Engineer: The target is phosphoglycolate phosphatase from Burkholderiales: MKLGTRYKASIFDLDGTLIDSWPSLVATLHASLPGSTFDLRLLKEELSTGISPMFALATAQTQIATDRQEREQAHLLARYLDEFALDAPLYPGVSELLAQLQADGRRIGICTNRDRASALRLLRHHGLDAAVNALICLGDTAHPKPHPEPLQACLAQLSTLPSQALFVGDSRIDAQCAYAAGVPFAAHLSGYHRHLNDLSPAALRFESFAQLAQLLGR

The starting minibinder is: MTEEEKLTKFDIKYFLRVMLSFGFGEDFSKEELWDFYIEQFPEVKDNEELKEYFEKLFDEIKKELE

Modelled complex:
Amino acid sequence: MKLGTRYKASIFDLDGTLIDSWPSLVATLHASLPGSTFDLRLLKEELSTGISPMFALATAQTQIATDRQEREQAHLLARYLDEFALDAPLYPGVSELLAQLQADGRRIGICTNRDRASALRLLRHHGLDAAVNALICLGDTAHPKPHPEPLQACLAQLSTLPSQALFVGDSRIDAQCAYAAGVPFAAHLSGYHRHLNDLSPAALRFESFAQLAQLLGR
Amino acid sequence: MTEEEKLTKFDIKYFLRVMLSFGFGEDFSKEELWDFYIEQFPEVKDNEELKEYFEKLFDEIKKELE
């Protein structure tokens, strides 16, 4: 089954969807807190809440005194952004999917709770900035995801109706945003969701971008 | 019914409304849409009660759109 003739645009989350940020976050922890051990499963689950909450939880797992934990969290974030953020790879098949969408005449958007400067650095680093027709980041609208406003702003930039677009994401925040905006949701099962039900409701589910490319062909 | 069953029925309704109302897959039979659904949502593939719910809901939504 293919979605081709009525579908005009795909809009993507960034972290956990196009970019696999988790290894670079783990590398930051190991570099900054050598000798500490972490419950990495618990930290990965917390990442759906955000990088800052995840680093807060990581710091709380150490023997660092409570009154110094905020300073350590700030140091982790600063080091991540300075040294490790650009080490985060694309998920396998992302470049190929985006090239296929362009060749098929589909428009491409990004809708992320990441700040604009950081998002642009990642997109340029991976050579994706020219492929993106619309970019909505944290602060571009009054409310972030899961509020529908960022996705609605992205649709406006793409001149695309909600029913002609697909929002691709990996978290409860993404599923809620898509539902509130009336945009069909495609759930990335290899992303950072805590539970499969966090991705409810979804019109599509996929484990790999090769699979998504097949679903979206034509 | 359980919370998980409620979420699964909600997901089925959403899927069918998207496919039938928003222009994805409107030309497909209820059986073709069920086969597509269980390829992506394999946890329900052997559940005859959910298949019956799916097919009944397909008919109801399609009638609403007439």
């Amino acid at each position: 089954m293919k979605l081709g003739t009525r579908y005009k645009a795909s809009i993507f989350d960034l972290d956990g969807t196009l970019i696999d940020s988790w290894p670079s976050l783990v590398a930051t922890l190991h570099a900054s807190l050598p000798g500490s051990t972490f419950d990495l499963r618990l930290l990965k689950e917390e990442l759906s809440t955000g990088i800052s909450p995840m680093f807060a939880l990581a710091t709380a797992q150490t023997q660092i005194a409570t009154d110094r934990q905020e300073r350590e969290q700030a140091h982790l974030l600063a080091r991540y952004l300075d040294e490790f953020a650009l080490d985060a790879p694309l998920y396998p098949g992302v470049s190929e999917l985006l090239a296929q969408l362009q060749a098929d005449g589909r428009r491409i958007g990004i809708c992320t709770n990441r700040d604009r400067a950081s998002a642009l650095r990642l997109l340029r680093h991976h050579g994706l900035d020219a492929a993106v027709n619309a970019l909505i980041c944290l602060g571009d609208t009054a409310h972030p995801k899961p509020h529908p406003e960022p996705l609605q702003a992205c649709l406006a930039q793409l001149s695309t109706l909600p029913s002609q677009a697909l929002f691709v994401g990996d978290s409860r925040i993404d599923a809620q945003c898509a539902y509130a905006a009336g945009v069909p949701f495609a759930a990335h099962l290899s992303g950072y969701h805590r539970h499969l039900n966090d991705l409810s409701p979804a019109a599509l589910r996929f484990e790999s971008f090769a699979q998504l490319a097949q679903l979206l062909g034509r | 019914m359980t919370e998980e069953e409620k979420l699964t029925k909600f997901d089925i309704k959403y899927f069918l409304r998207v496919m039938l109302s928003f222009g994805f897959g409107e030309d497909f039979s209820k059986e073709e849409l069920w086969d597509f659904y269980i390829e992506q949502f394999p946890e329900v593939k052997d559940n005859e009660e959910l298949k019956e719910y799916f097919e009944k809901l397909f008919d109801e939504i399609k009638k609403e759109l007439e």

Analyst: All structures and outcomes here are computed, with no experimental measurement behind them.

Engineer: Take L7F+F15L+F28Q. The binder's Leu7, Phe15 and Phe28 rest against target Asn197, Ala203 and Met1, respectively. What happens to binding strength?

Analyst: Predicted strength falls sharply, and no reliable pose emerges. Shrinking Phe15 and making position 28 polar may remove useful nonpolar surface, but the three effects cannot be separated.

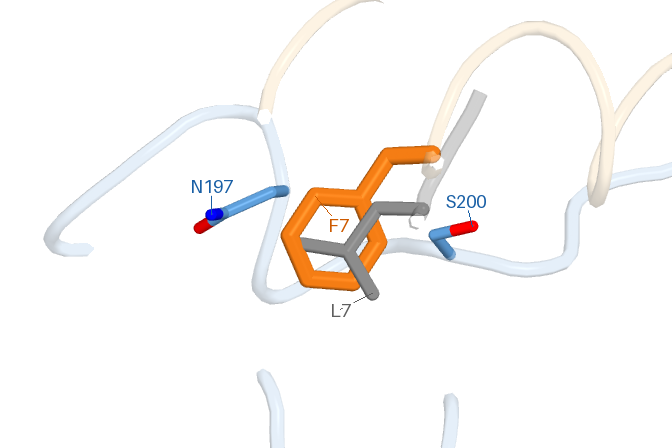
L7F near target Asn197 and Ser200, with old side chains gray, new ones orange and target residues blue. Dashes in these pictures mark polar contacts in a single prediction; some don't hold up in repeat predictions, and the text doesn't count them.

Engineer: In L7Q+E26S+E43M, the same leucine changes, along with two glutamates that form salt bridges to target Arg6 and Arg205. Is this predicted to bind better?

Analyst: No, worse. Gln7 hydrogen-bonds to target Ser200, but Ser26 and Met43 make no lasting contact. One hydrogen bond probably cannot repay two salt bridges and the leucine's packing.

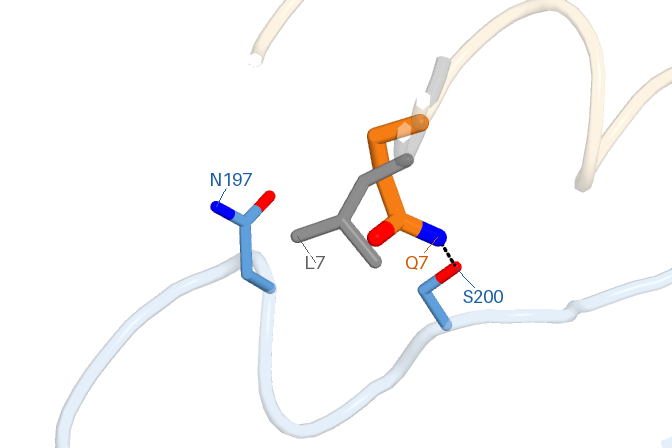
L7Q beside target Asn197 and Ser200.

Engineer: Next is F22S+F36L+Q40N. Phe22 touches target Ser163. On the binder's second helix, Phe36 lies against target Met1, Leu204 and Leu215, while Gln40 touches Leu204 and hydrogen-bonds to the Arg205 backbone. Does this weaken binding?

Analyst: Yes, the prediction is much weaker, with no dependable placement. All three side chains shrink, so leucine may underfill the hydrophobic patch and asparagine may fall short of the backbone.

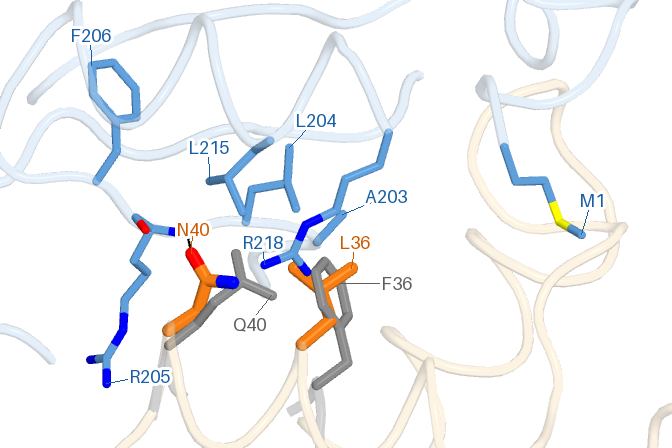
Q40N and F36L with target Met1, Leu204, Arg205 and Leu215.

Engineer: Asp11, on the binder's first helix, hydrogen-bonds to target Ser200. Is D11Y a gain or a loss?

Analyst: A predicted loss. Tyr11 still bonds to Ser200 and packs against it and Pro201, but the binder shifts. Its Phe22 picks up target Gly4 and Gln164, while its Leu7, Phe10 and Phe28 lose target Asn197, Tyr179 and Met1, respectively. The bulky ring seems to cost more elsewhere than it adds locally.

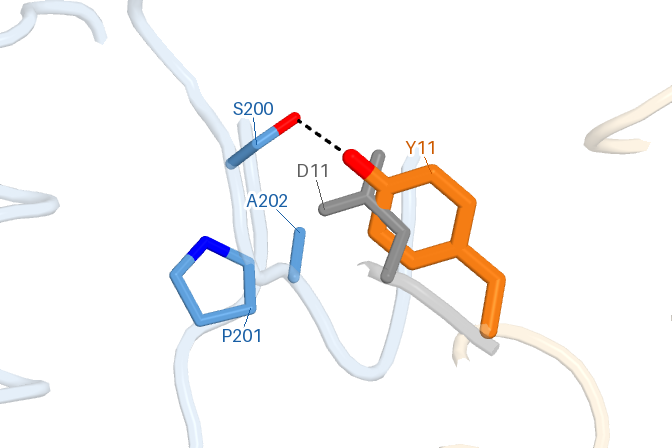
D11Y beside target Ser200, Pro201 and Ala202.

Engineer: How does F24M+F36N+E43K affect binding? Phe24, in a binder loop, contacts target Leu3, Tyr7 and Pro184. Phe36 covers the hydrophobic patch, and Glu43 pairs with target Arg205.

Analyst: Predicted binding drops steeply, leaving no credible pose. Polar asparagine against leucines and a positive lysine facing arginine are both plausible causes, though neither is isolated.

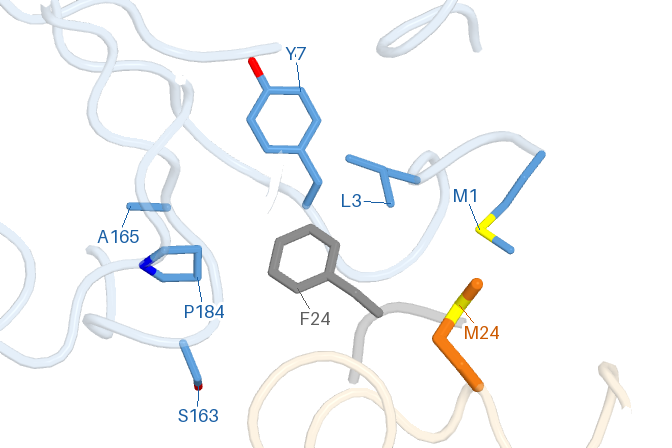
F24M overlaid on the earlier pose, near target Leu3, Tyr7 and Pro184.

Engineer: Tyr14, on the first helix, nestles among target Tyr179, Pro201, Ala202 and Ala203 and hydrogen-bonds to the Phe185 backbone. Is Y14F the better binder?

Analyst: No, it is predicted to be far worse, and its placement is uncertain. Only the hydroxyl is removed, which suggests that its bond anchors the ring. A sheltered backbone group left without a partner is generally costly.

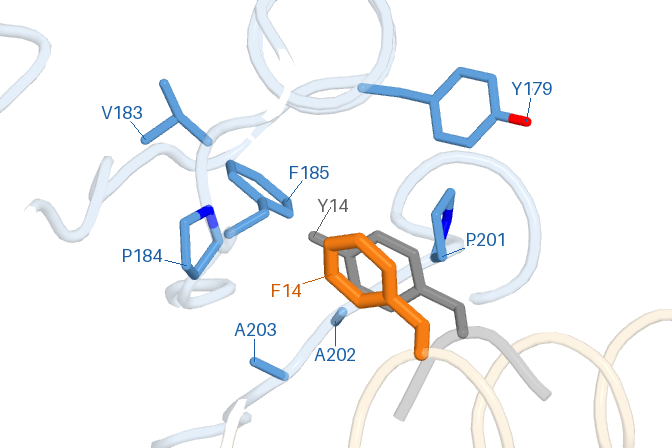
Y14F among target Tyr179, Phe185, Pro201, Ala202 and Ala203.

Engineer: Glu49, on the binder's third helix, has no persistent contact with the target. Does E49K weaken binding?

Analyst: No, binding is predicted to be stronger, and this mutant becomes the current lead. Lys49 makes no persistent contact either, so the contacts do not explain the gain.

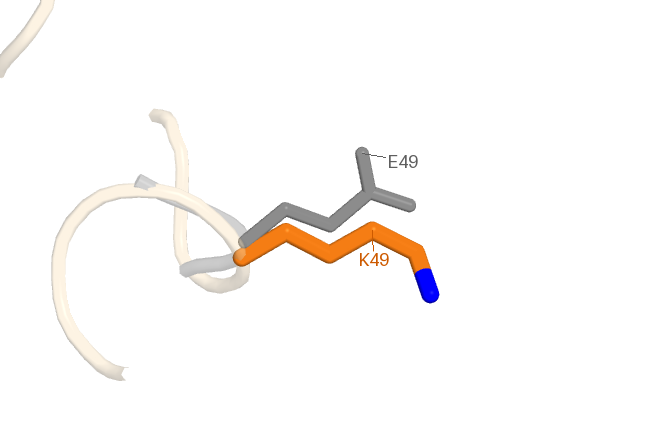
E49K, with no target residue close enough to draw.

Engineer: Add L7N+L33D+Q40I to that lead. Leu7 now touches target Asn197 and Ser200, and Leu33 touches Met1. Gln40 lies against target Leu204 and bonds to Arg205 through both side chain and backbone. Gain or loss?

Analyst: A large predicted loss, with no trustworthy pose. Isoleucine cannot make glutamine's side-chain hydrogen bond, and aspartate puts a charge against methionine. Either could contribute, as could losing Leu7.

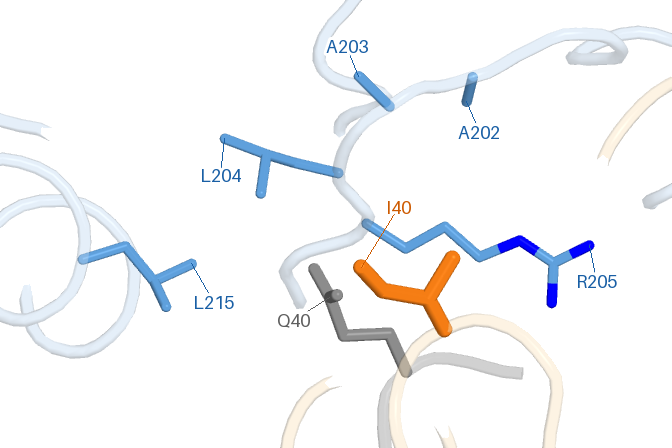
Q40I overlaid on the earlier pose, near target Leu204 and Arg205.

Engineer: Y14H+F22V+E32L replaces the bonded tyrosine and Glu32, which only grazes target Met1. It also replaces Phe22, which in this lead contacts target Arg6 and Pro184 and makes a backbone hydrogen bond to Arg6. What is the effect?

Analyst: Modelled binding weakens greatly, without a settled pose. Histidine probably cannot reach as far as the tyrosine hydroxyl. That fits the Y14F result, although the other substitutions may share the blame.

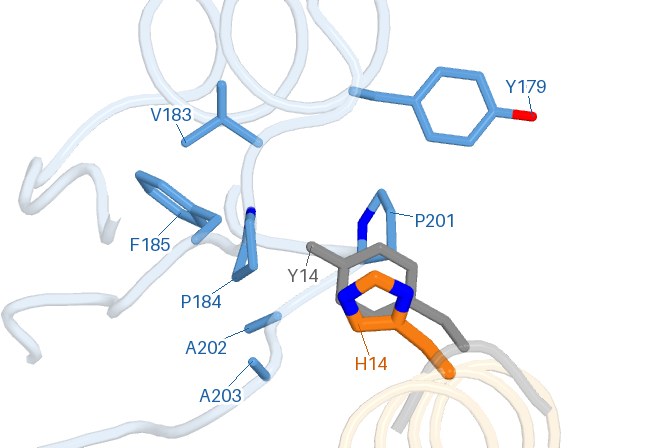
Y14H among target Tyr179, Phe185, Pro201 and Ala203.

Engineer: In E4Q+F22L+F28Y, Glu4 starts without a stable target contact, Phe22 sits against target Arg6 and Pro184, and Phe28 against Met1. Is this mutant better?

Analyst: Yes, it is predicted better and takes over as the current lead, keeping E49K. Gln4 hydrogen-bonds to target Asn197. Leu22 retains the backbone bond and packs against target Arg6 and Tyr7, while Tyr28 stays on Met1. Adding a polar link while preserving packing may explain the gain, but no single substitution can be credited.

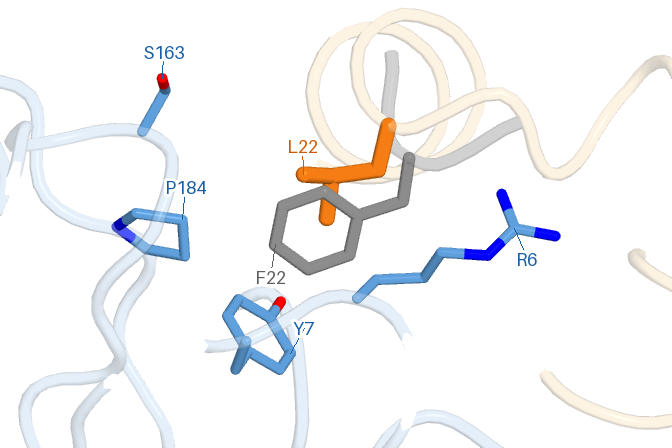
F22L with target Arg6, Tyr7, Ser163 and Pro184.

Engineer: Now F24L+L33I+L50F. Phe24 currently meets target Met1, Leu3 and Arg6, Leu33 meets Met1, and Leu50 has no regular target partner. Is binding weaker?

Analyst: No, the prediction is stronger, so all three carry into the current lead. Leu24 and Ile33 keep the same partners, and Phe50 gains none. The binder's Tyr28 adds a hydrogen bond to the backbone of target Lys2. Subtle repacking may let that loop sit better, though which substitution matters is unclear.

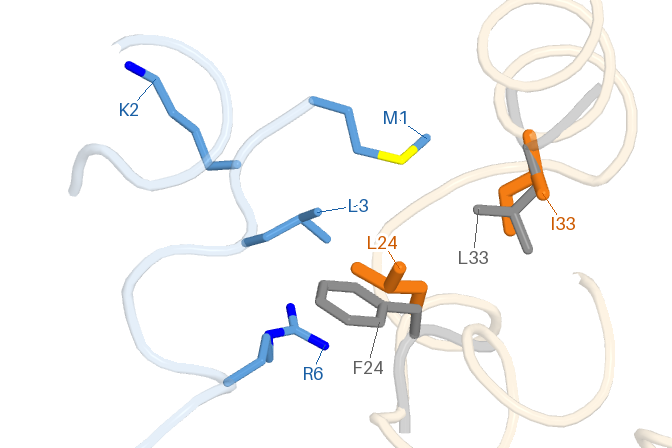
F24L and L33I beside target Met1, Lys2, Leu3 and Arg6.

Engineer: F36M+Q40Y+F41P changes Phe36 on the hydrophobic patch, Gln40 at the target's Arg205 backbone, and Phe41, which leans on target Ala202 and Arg205. Would you call it a gain or a loss?

Analyst: A heavy predicted loss, and no convincing pose remains. Two phenyl rings and the bonding amide disappear together, and proline may distort the loop after the second helix.

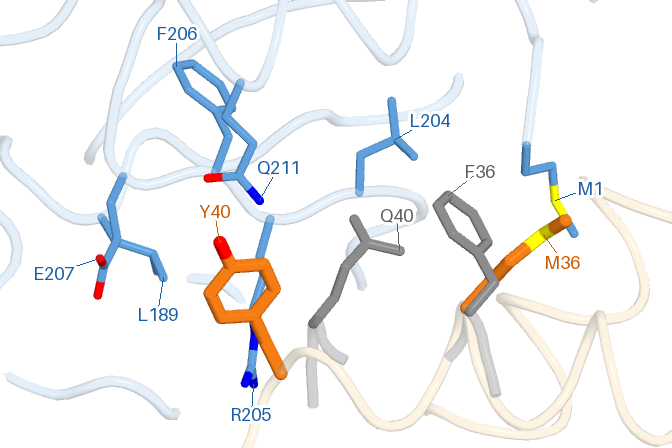
Q40Y and F36M overlaid on the earlier pose, near target Met1, Leu204 and Arg205.

Engineer: What does L24I+Y28H+P42L do? Leu24 contacts target Met1, Leu3 and Arg6, Tyr28 touches Met1 and bonds to Lys2, and Pro42 has no consistent target contact.

Analyst: Predicted strength declines sharply, with no reliable docking. Histidine may miss the Lys2 bond, while isoleucine's branching near the backbone or the loss of proline could reshape the binder's loops.

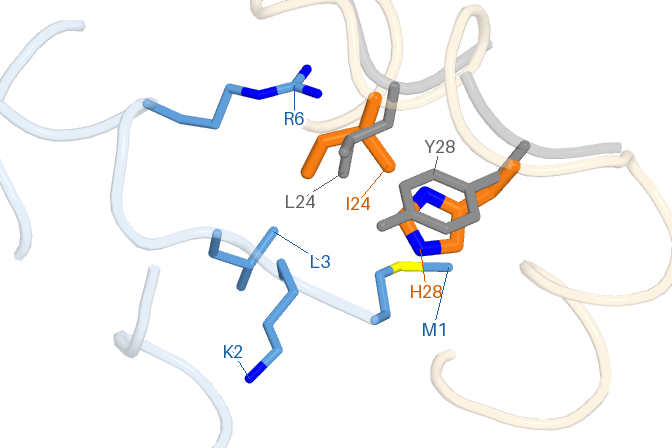
L24I and Y28H overlaid on the earlier pose, near target Met1, Lys2, Leu3 and Arg6.

Engineer: For L22A+I33L+I38V, Leu22 packs against target Arg6 and Tyr7, Ile33 touches Met1, and Ile38 has no lasting target contact. Is this predicted to be better?

Analyst: No, comparable, so the lead stands. Ala22 loses Tyr7 but keeps both its packing and its backbone bond with Arg6. Leu33 still touches Met1, and Val38 gains no partner. A large side chain seems unnecessary at position 22, perhaps because the backbone supplies the hydrogen bond.

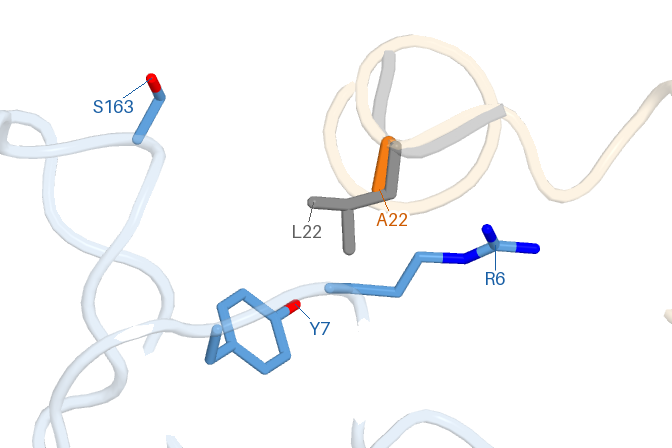
L22A beside target Arg6, Tyr7 and Ser163.

Engineer: Glu52, on the third helix, does not steadily touch the target. Does E52K weaken binding?

Analyst: No, predicted binding is about unchanged, and the substitution is not kept. Lys52 also stays out of contact. Unlike at position 49, reversing the charge brings no evident benefit.

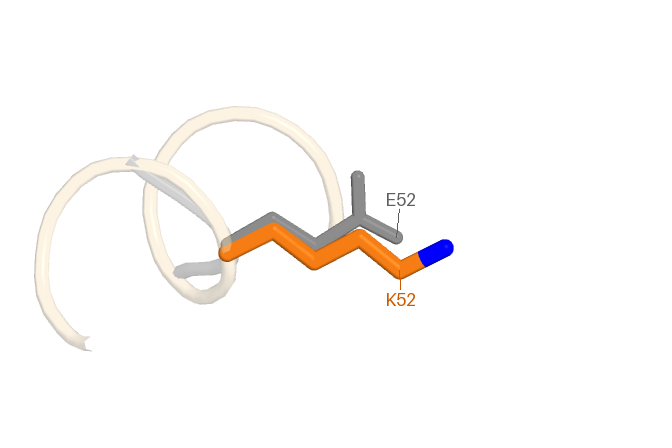
E52K, with no target residue near enough to show.

Engineer: Which design is best overall, and what does this target want?

Analyst: The best carries E4Q+F22L+F24L+F28Y+L33I+E49K+L50F. It is predicted to bind far better than the start, with a confidently modelled interface. Its sequence is: MTEQEKLTKFDIKYFLRVMLSLGLGEDYSKEEIWDFYIEQFPEVKDNEKFKEYFEKLFDEIKKELE

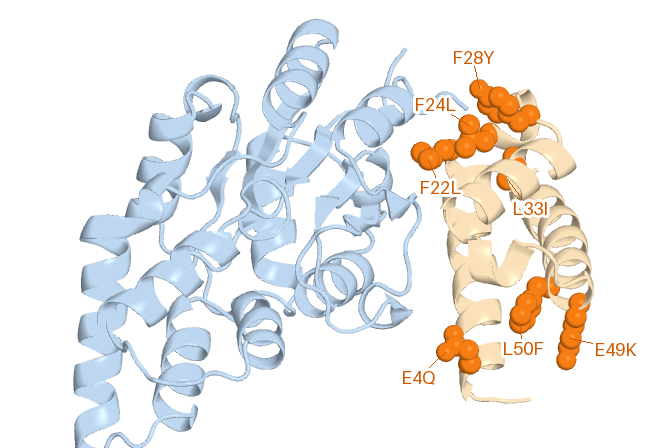
The final complex, with the target pale blue, the binder pale orange and side chains that differ from the start as orange spheres.

The predictions favor a first helix with tyrosine at 14, bonded to the target's Phe185 backbone, and compact aspartate at 11, facing Ser200. These two have the clearest evidence, from single substitutions. Around them, the binder's Leu7, Phe10, Phe15, Val18 and Met19 provide nonpolar packing, and Gln4 reaches target Asn197.

Near the target's first residues, the favored arrangement has leucine at 24, tyrosine at 28 and leucine or isoleucine at 33, with either leucine or alanine at 22. Further along, it keeps Phe36 over target Leu204 and Leu215, with Gln40 and Phe41 against Arg205. The binder's acidic Asp27 and Glu43 pair with target Arg6 and Arg205, respectively.

The predictions argue against removing Tyr14's hydroxyl or putting a bulky ring at 11. Less certainly, since those substitutions come in groups, they disfavor polar residues at the hydrophobic contacts, replacing Phe36 or Gln40, and giving up the acids that face the target's arginines.